Ecotin from Sorangium cellulosum belongs to a family of bacterial proteins known as serine protease inhibitors. Here it is the target of a 77-residue minibinder.

Target sequence: MLLLTATLLATPASAYDVENLKPYPQTMNGKRRIVIDLPQLEHEDRARVEISFSKLLENSDCNHKWVSGTIKEGTIEGWGYPYWEVNSDGEIVSTLIGCGNTPTKTEPVFGAREMIRYNSKLPLVIYVPDGLDAAFRTFTTPGGFQTRS

Starting binder sequence: QPRPYSDAEKESFRSINMNLPPDKGRLKLDDDGTLTFEDKDGNPKVLTPADVAFLLDAYDEYGDDADALVEFLESLN

Computed backbone of the complex, before any changes:
Amino acid sequence: MLLLTATLLATPASAYDVENLKPYPQTMNGKRRIVIDLPQLEHEDRARVEISFSKLLENSDCNHKWVSGTIKEGTIEGWGYPYWEVNSDGEIVSTLIGCGNTPTKTEPVFGAREMIRYNSKLPLVIYVPDGLDAAFRTFTTPGGFQTRS
Amino acid sequence: QPRPYSDAEKESFRSINMNLPPDKGRLKLDDDGTLTFEDKDGNPKVLTPADVAFLLDAYDEYGDDADALVEFLESLN
């Protein structure tokens, strides 16, 4: 006896139609397109996304380091299709402290950061130069407002 | 009632734009704060504050019903 289970169509992981990526070129100013799909949350007004860019640095010493450059918001065709553009030559800027016997390591080094609204209904589109990676993380609050009188 | 749109309202306009089929038209927010719908033929239609209130309420209720959103936006004159 063959049991046929009805296969429920899985809802798309993205909260936006992939066809709406069409206005976004695969490259812009020599930079490649990175698309980040934010999962749908119950309370997206209580969340934020921080974006950055990174570069892997081999033989990194104990000094604090960051990748030079900026992130700028733009939009395709004037308005309505937002994106972020990383402007960086990948130069690493470092403090100049003595490290003594601290061993070196391979680690990611990060650049400029932008805090943006959490909206799963928009693709998070970032144009990144070759040699750099897009980076992001989500901030959430454990609860609502607290008040004081 | 020509108040500036809030950041939350602007995000809603972007989300609505993302749900509109690219060949049906798009919402456009001008530098002076005017919201227009540019249809497939390039004809602009300015949304009044009442149109915007209806659009945001309809979007909250119907979500991703792109056909309903386009029908409303095309009805503006």
């Amino acid at each position: 006896m063959l049991l046929l289970t009805a296969t429920l169509l899985a809802t798309p992981a993205s909260a936006y139609d992939v066809e709406n990526l069409k206005p976004y070129p695969q490259t812009m100013n020599g930079k490649r397109r990175i698309v980040i799909d934010l999962p749908q949350l119950e309370h997206e007004d209580r969340a934020r996304v921080e974006i950055s860019f990174s570069k892997l640095l081999e033989n990194s010493d104990c000094n604090h380091k960051w990748v030079s450059g900026t992130i700028k918001e733009g939009t395709i065709e004037g308005w309505g299709y937002p994106y972020w553009e990383v402007n960086s030559d990948g130069e690493i800027v470092s403090t100049l402290i003595g490290c003594g016997n601290t061993p070196t390591k391979t680690e990611p080094v990060f650049g400029a950061r932008e805090m943006i609204r959490y909206n799963s209904k928009l693709p998070l589109v970032i144009y990144v130069p070759d040699g750099l990676d897009a980076a992001f993380r989500t901030f959430t609050t454990p609860g609502g407002f607290q008040t004081r009188s | 009632q020509p108040r500036p749109y809030s950041d939350a309202e602007k995000e809603s306009f972007r989300s609505i734009n993302m749900n509109l089929p690219p060949d049906k038209g798009r919402l456009k927010l001008d530098d002076d704060g005017t919201l227009t719908f540019e249809d497939k033929d390039g004809n602009p239609k300015v949304l009044t504050p009442a149109d915007v209130a209806f659009l945001l309420d309809a979007y909250d209720e119907y979500g991703d019903d792109a056909d309903a959103l386009v029908e409303f936006l095309e009805s503006l004159n």

The site on ecotin is made mostly of loops and comprises Ala15, Tyr16, Asn20 to Tyr24, Gly78 to Pro82, Arg117, Asn119 and Lys121 to Pro123. The starting binder meets it chiefly through its first helix, with further contacts from its first strand and second helix. All structures and binding effects described here come from computation rather than measurement. Each variant is built from, and compared with, the best design so far, called the incumbent. Mutations always refer to the binder.

## Variant 1: positions 11, 13, 26 and 28

In the Glu11Asp/Phe13Leu/Arg26Val/Lys28Gln variant, predicted recognition of the target is far better. Binder Glu11 merely rests against target Arg117, whereas the shorter Asp11 forms a salt bridge with it, keeps the hydrogen bond to Asn119 and also meets Leu122. Leu13 and Val26 give up most of their predecessors' contacts, and position 28 still only grazes target Trp79.

The binder shifts, exchanging several contacts for new hydrogen bonds from its Ala8 and Ser12 to target Lys121, and from its Arg14 to the Trp79 backbone. The charge pairing plausibly helps, although no mutation is tested alone. All four are carried forward.

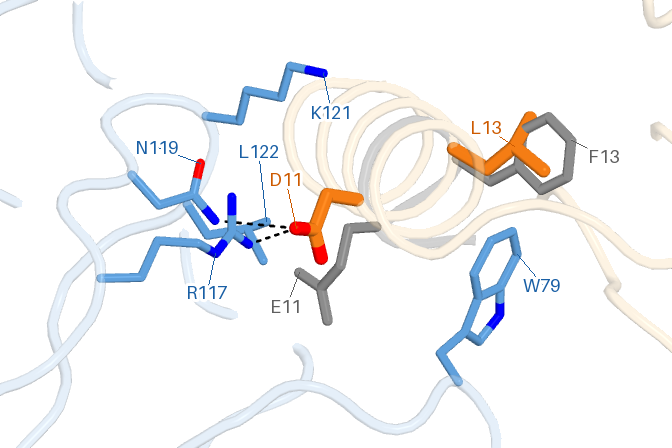
Glu11Asp and Phe13Leu near target Trp79, Arg117 and Asn119, with the old binder laid onto the new pose; old side chains are gray, new ones orange and target residues blue. Dashes in these pictures mark polar contacts in a single prediction; the text follows the consensus of the predictions, so the two can differ.

## Variant 2: positions 12, 14, 18 and 29

According to the structural model, Ser12Asn/Arg14His/Met18Arg/Leu29Ala greatly decreases binding to the target. The variant cannot be placed reliably, so only the old contacts offer clues. Binder Arg14 lies along target Trp79 to Tyr81, and Met18 sits among Pro23, Tyr24, Tyr81 and Pro123, a largely nonpolar patch likely to disfavor a charge. Ser12 and Leu29 also touch the target, so the cause remains unresolved.

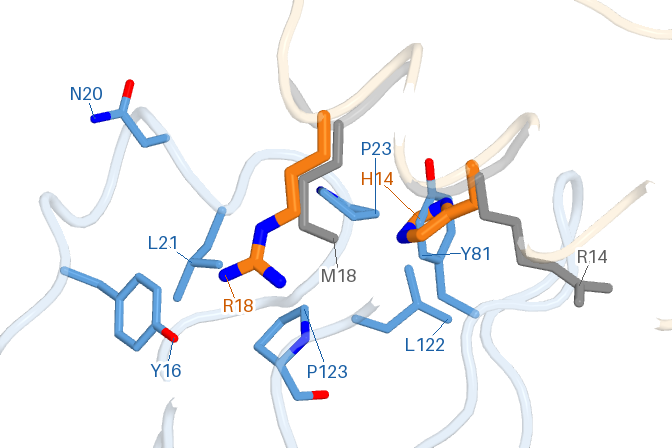
Met18Arg and Arg14His near target Pro23, Tyr81 and Pro123, with the variant laid onto the earlier pose.

## Variant 3: positions 11 and 15

Applied to this binder, Asp11Ala/Ser15Ile is predicted to be highly detrimental to binding the target. No convincing complex emerges. Alanine lacks the carboxylate that pairs with target Arg117 and Asn119, and isoleucine lacks the hydroxyl that bonds to the Lys121 backbone. Either loss could matter.

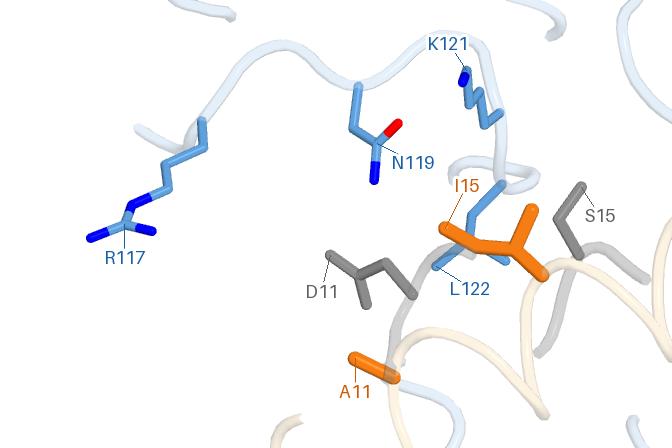
Ser15Ile and Asp11Ala with target Arg117, Asn119, Lys121 and Leu122.

## Variant 4: positions 14 and 29

In the Arg14Phe/Leu29Ile variant, modelled recognition is far poorer, and the binder's position becomes uncertain. Phenylalanine cannot reproduce the hydrogen bonds from Arg14 to the backbone of target Trp79 and Gly80. Isoleucine remains hydrophobic but may fit differently against Trp79, and the two effects cannot be separated here.

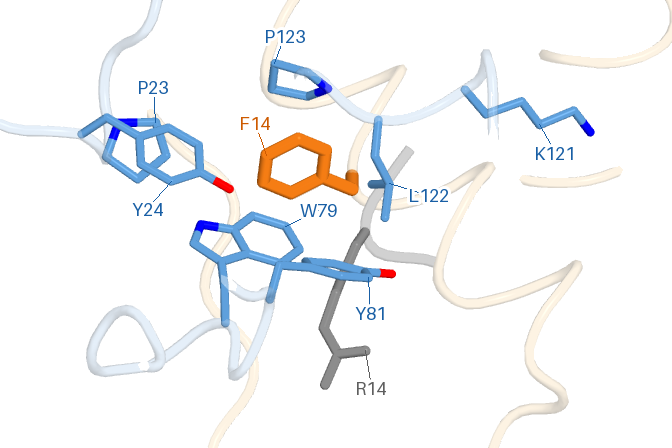
Arg14Phe with target Trp79, Tyr81 and Leu122.

## Variant 5: position 8

According to the structural model, Ala8Ser increases binding to the target. Binder residue 8, in the first helix, already bonds to target Lys121 through its backbone. Serine keeps that interaction and adds a side-chain hydrogen bond with little extra bulk. This apparently outweighs the loss of packing between binder Arg14 and target Trp79, and the variant becomes the incumbent.

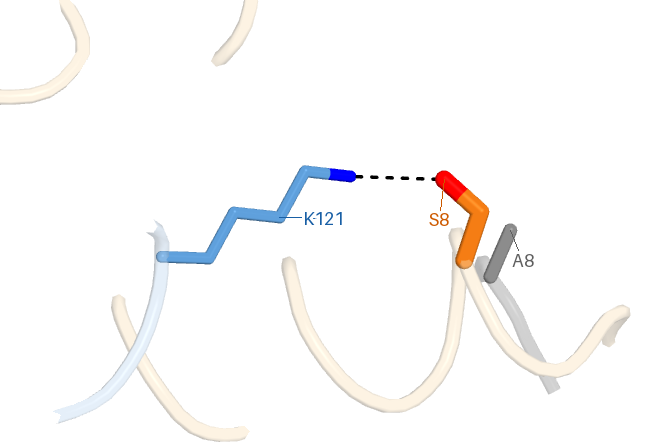
Ala8Ser beside target Lys121.

## Variant 6: position 14

On its own, Arg14Phe is predicted to be highly detrimental to binding. Again there is no reliable arrangement of the two proteins, so this mutation suffices without Leu29Ile. Arginine runs along target Gly80, Tyr81 and Leu122 while bonding to the Trp79 backbone. A rigid, wide ring probably cannot follow that path, and it offers no hydrogen bond donor.

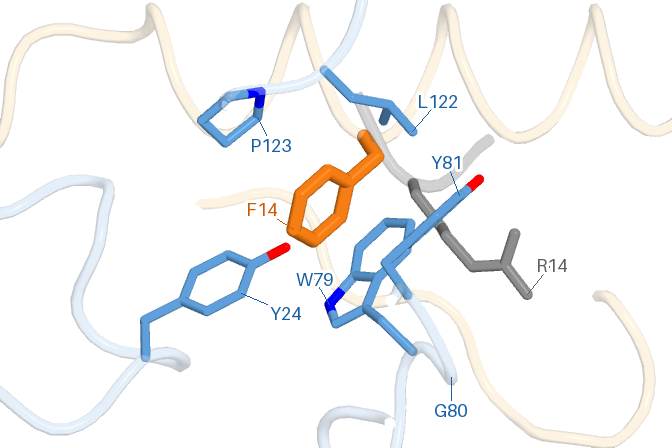
Arg14Phe with target Trp79, Gly80, Tyr81 and Leu122.

## Variant 7: position 15

In the Ser15Ile variant, predicted recognition is far poorer. Isoleucine trades the hydrogen bond to the target Lys121 backbone for nonpolar contact with Lys121 and Leu122. Binder Ser8 also loses its bonds to Lys121, and Asp11 its bond to Asn119. The branched side chain seems to disturb the surrounding polar network, a cost that new packing on target Trp79 does not repay.

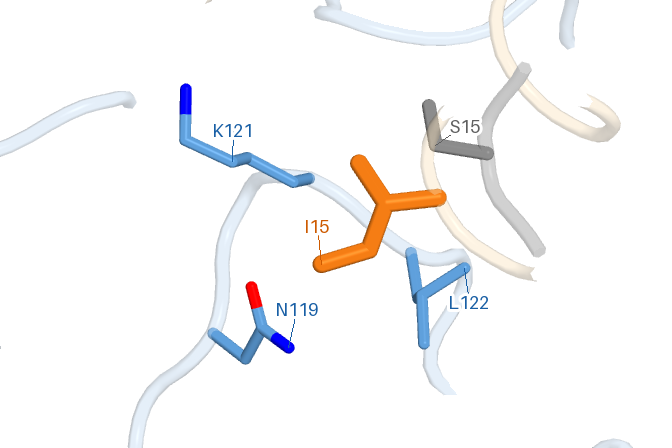
Ser15Ile with target Asn119, Lys121 and Leu122.

## Variant 8: position 17

According to the structural model, Asn17His decreases binding to the target. Histidine preserves the contact with target Trp79 and the hydrogen bond to Tyr81, and lies more closely against that tyrosine. However, the backbone bonds from binder residue 17 to target Lys22 and from Ser8 to Lys121 disappear. The larger ring may nudge the helix out of position.

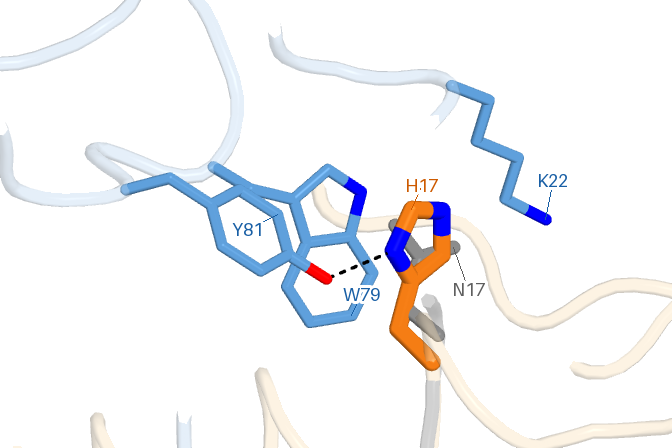
Asn17His with target Lys22, Trp79 and Tyr81.

## Variant 9: position 12

Applied to this binder, Ser12Phe is predicted to be strongly detrimental to binding. Ser12 hydrogen bonds to target Lys121, whereas phenylalanine finds no lasting partner. The binder shifts and makes more contact with target Trp79, but its Ser8 releases Lys121 and its Asp11 leaves Leu122. As at position 15, a large nonpolar residue appears ill-suited to the surroundings of Lys121.

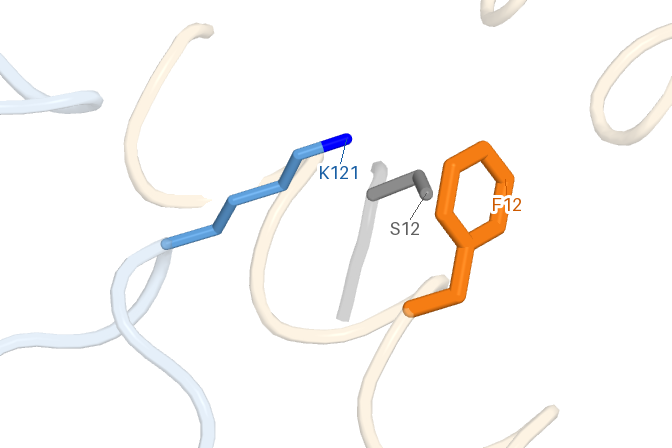
Ser12Phe beside target Lys121.

## Variant 10: positions 14 and 18

In the Arg14His/Met18Pro variant, computed recognition is much poorer, with no dependable binding geometry. Histidine has less reach than arginine, while proline would withdraw the methionine side chain from target Leu21, Pro23, Tyr24, Tyr81 and Pro123. Proline also lacks a backbone amide hydrogen and may distort the helix. Neither mutation can be singled out.

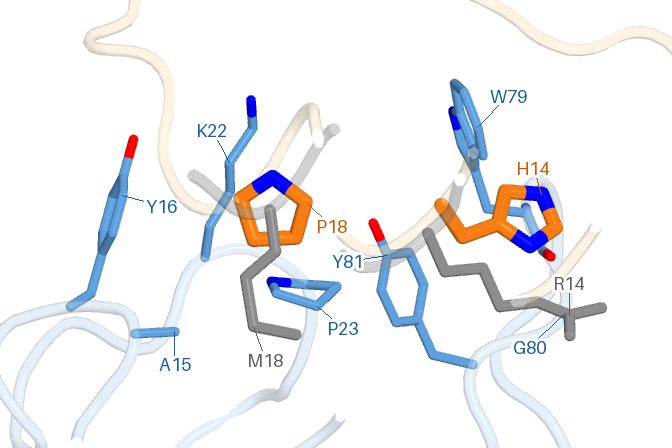
Met18Pro and Arg14His near target Pro23, Trp79 and Tyr81, with the variant laid onto the earlier pose.

## Variant 11: positions 10 and 59

According to the structural model, Lys10Met/Tyr59Leu increases binding to the target. The mutated side chains explain little: Met10 only brushes target Trp79, where Lys10 had no stable contact, and Leu59 in the second helix gives up the tyrosine's contact with Lys121.

Elsewhere, binder Arg3 gains a hydrogen bond to the target Gly78 backbone and Arg14 regains its packing against Trp79, while Met18 loses a backbone bond to Tyr81. The benefit may therefore be indirect. Both mutations enter the incumbent.

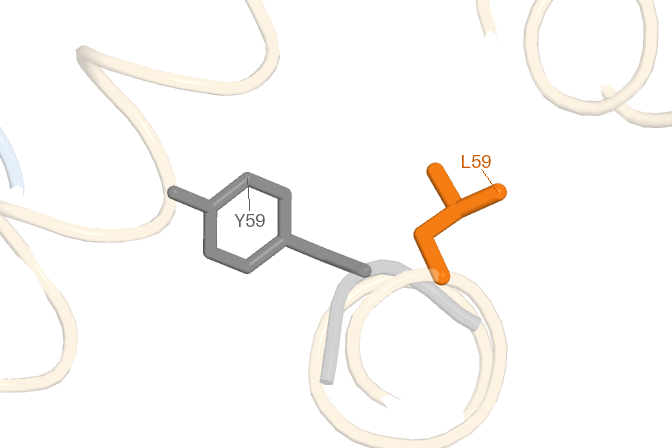
Tyr59Leu, with the old binder laid onto the new pose and no target residue close enough to be drawn.

## Variant 12: positions 10, 11, 17 and 18

Met10Asp/Asp11Ile/Asn17Thr/Met18Pro is predicted to be highly detrimental to binding the target. The model finds no trustworthy complex. These mutations remove the salt bridge to target Arg117, alter the side chain bonded to Tyr81 and strip methionine from its nonpolar patch. With so much of the first helix changed, individual costs are unknown.

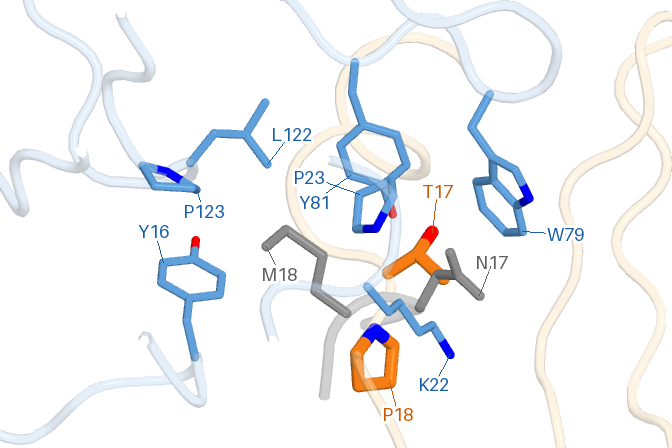
Met18Pro and Asn17Thr near target Lys22, Pro23 and Tyr81, with the variant laid onto the earlier pose.

## Variant 13: positions 3, 10, 14 and 15

In the Arg3Trp/Met10Leu/Arg14Met/Ser15Asn variant, predicted recognition is poorer. Trp3 loses the hydrogen bond to target Gly78, and Leu10 makes no consistent contact. Met14 retains arginine's packing but not its bonds to the Trp79 and Gly80 backbone. Asn15 bonds to the Lys121 backbone, whereas Ser15 in this incumbent makes only glancing contacts.

That the complex persists suggests that a flexible chain suits position 14 better than a ring. The lost arginine hydrogen bonds may explain the decline, although none of these mutations is isolated.

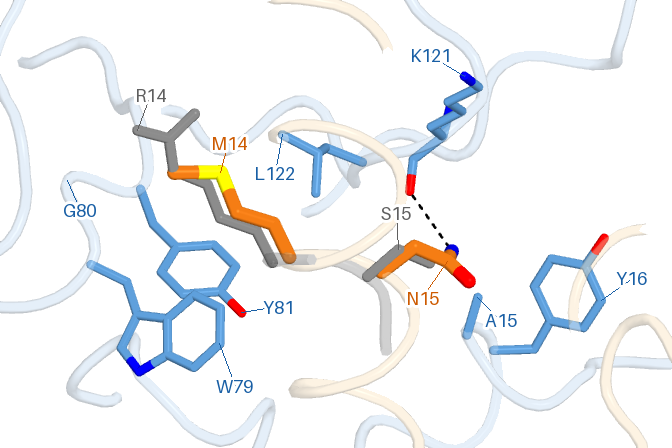
Arg14Met and Ser15Asn with target Trp79, Gly80, Tyr81 and Lys121.

## Variant 14: positions 28 and 35

According to the structural model, Gln28Ser/Leu35Gln sharply decreases binding, leaving the binder without a well-defined placement. Gln28 is marginal to the interface, but Leu35, in the second strand, rests against target Trp79. A polar glutamine there is the likelier cause, since it could weaken both that hydrophobic contact and the binder's own packing.

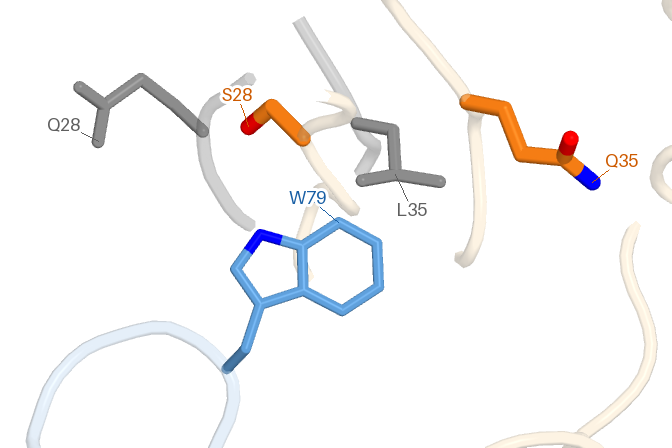
Leu35Gln and Gln28Ser with target Trp79.

## Variant 15: positions 18, 19, 28 and 54

Applied to this binder, Met18Pro/Asn19Thr/Gln28Val/Phe54Glu is predicted to be very unfavorable for binding. No credible complex results. Of the replaced residues, only Met18 makes substantial target contact, which casts suspicion on the proline. Yet exchanging Phe54 for a charged residue might also destabilize the binder itself.

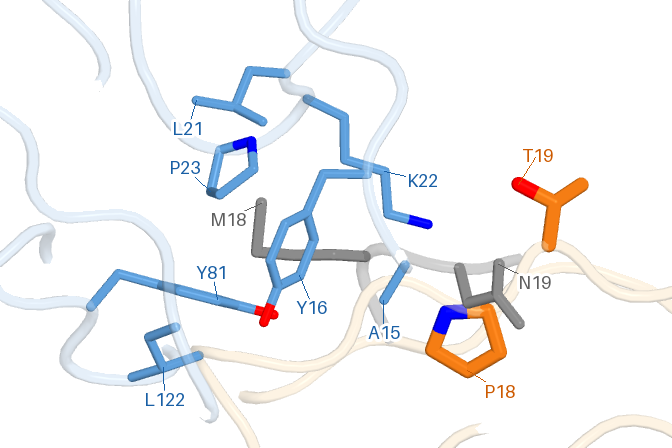
Met18Pro and Asn19Thr near target Tyr16, Pro23 and Tyr81, with the variant laid onto the earlier pose.

## Variant 16: positions 17 and 27

In the Asn17Asp/Leu27His variant, modelled recognition is far poorer, and the docking is uncertain. Both original residues touch target Trp79, and Asn17 also bonds to Lys22 and Tyr81. Aspartate keeps asparagine's shape but brings a charge, while histidine makes the first strand more polar. Either could be poorly tolerated beside the tryptophan ring.

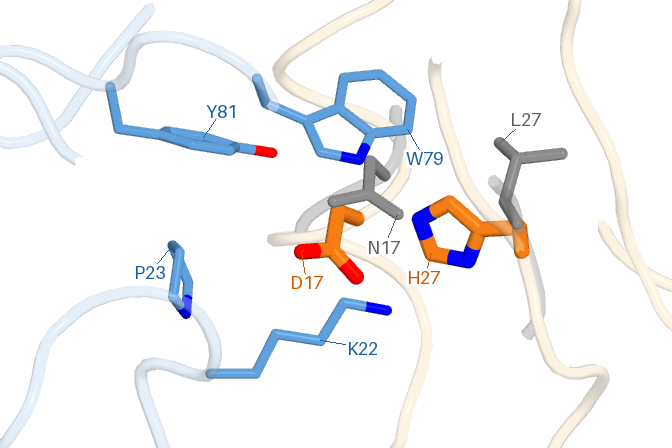
Asn17Asp and Leu27His near target Lys22, Trp79 and Tyr81, with the variant laid onto the earlier pose.

## Variant 17: positions 18, 19, 29 and 64

According to the structural model, Met18Trp/Asn19Gln/Leu29Asn/Asp64Arg greatly decreases binding to the target. The variant has no reliable bound position. Tryptophan may be too bulky for the space methionine fills, and Asn29 replaces a hydrophobic partner of target Trp79. Residues 19 and 64 both lie by target Ala15, and the latter reverses its charge, so several explanations remain open.

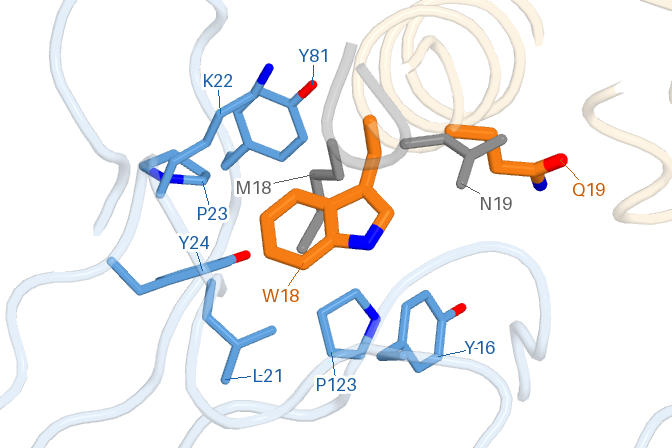
Met18Trp and Asn19Gln with target Tyr16, Pro23, Tyr24 and Tyr81.

## The resulting design

The best design overall is variant 11, which carries Ala8Ser/Lys10Met/Glu11Asp/Phe13Leu/Arg26Val/Lys28Gln/Tyr59Leu. It is predicted to bind far better than the starting design, and its interface is modelled with confidence.

Final binder sequence: QPRPYSDSEMDSLRSINMNLPPDKGVLQLDDDGTLTFEDKDGNPKVLTPADVAFLLDALDEYGDDADALVEFLESLN

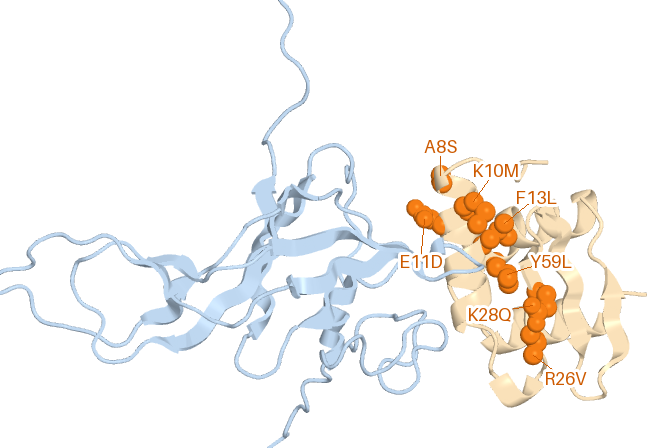
The whole final complex, with the target pale blue, the binder pale orange and side chains that differ from the start as orange spheres.

## What the target favors

The predictions favor a helix with compact polar residues facing target Arg117, Asn119 and Lys121. Binder Asp11 supplies the negative charge, Ser8 and Ser12 bond to Lys121, and position 15 does best kept small and polar. At position 14, arginine combines a flexible chain that follows target Trp79 to Tyr81 with a tip that bonds to the backbone. Binder Asn17 links to target Lys22 and Tyr81, and Arg3 reaches Gly78.

Hydrophobic side chains appear to belong in two places: binder Met18 in the patch around target Pro23, Tyr24, Tyr81 and Pro123, and binder Leu27, Leu29 and Leu35 against Trp79. These assignments are less certain, because those residues are only mutated alongside others.

The clearest changes to avoid are phenylalanine at position 12 or 14, isoleucine at 15 and histidine at 17, each predicted to weaken binding on its own. Combined mutations also argue against removing the charge at 11, placing proline, arginine or tryptophan at 18, or making the leucines around target Trp79 polar.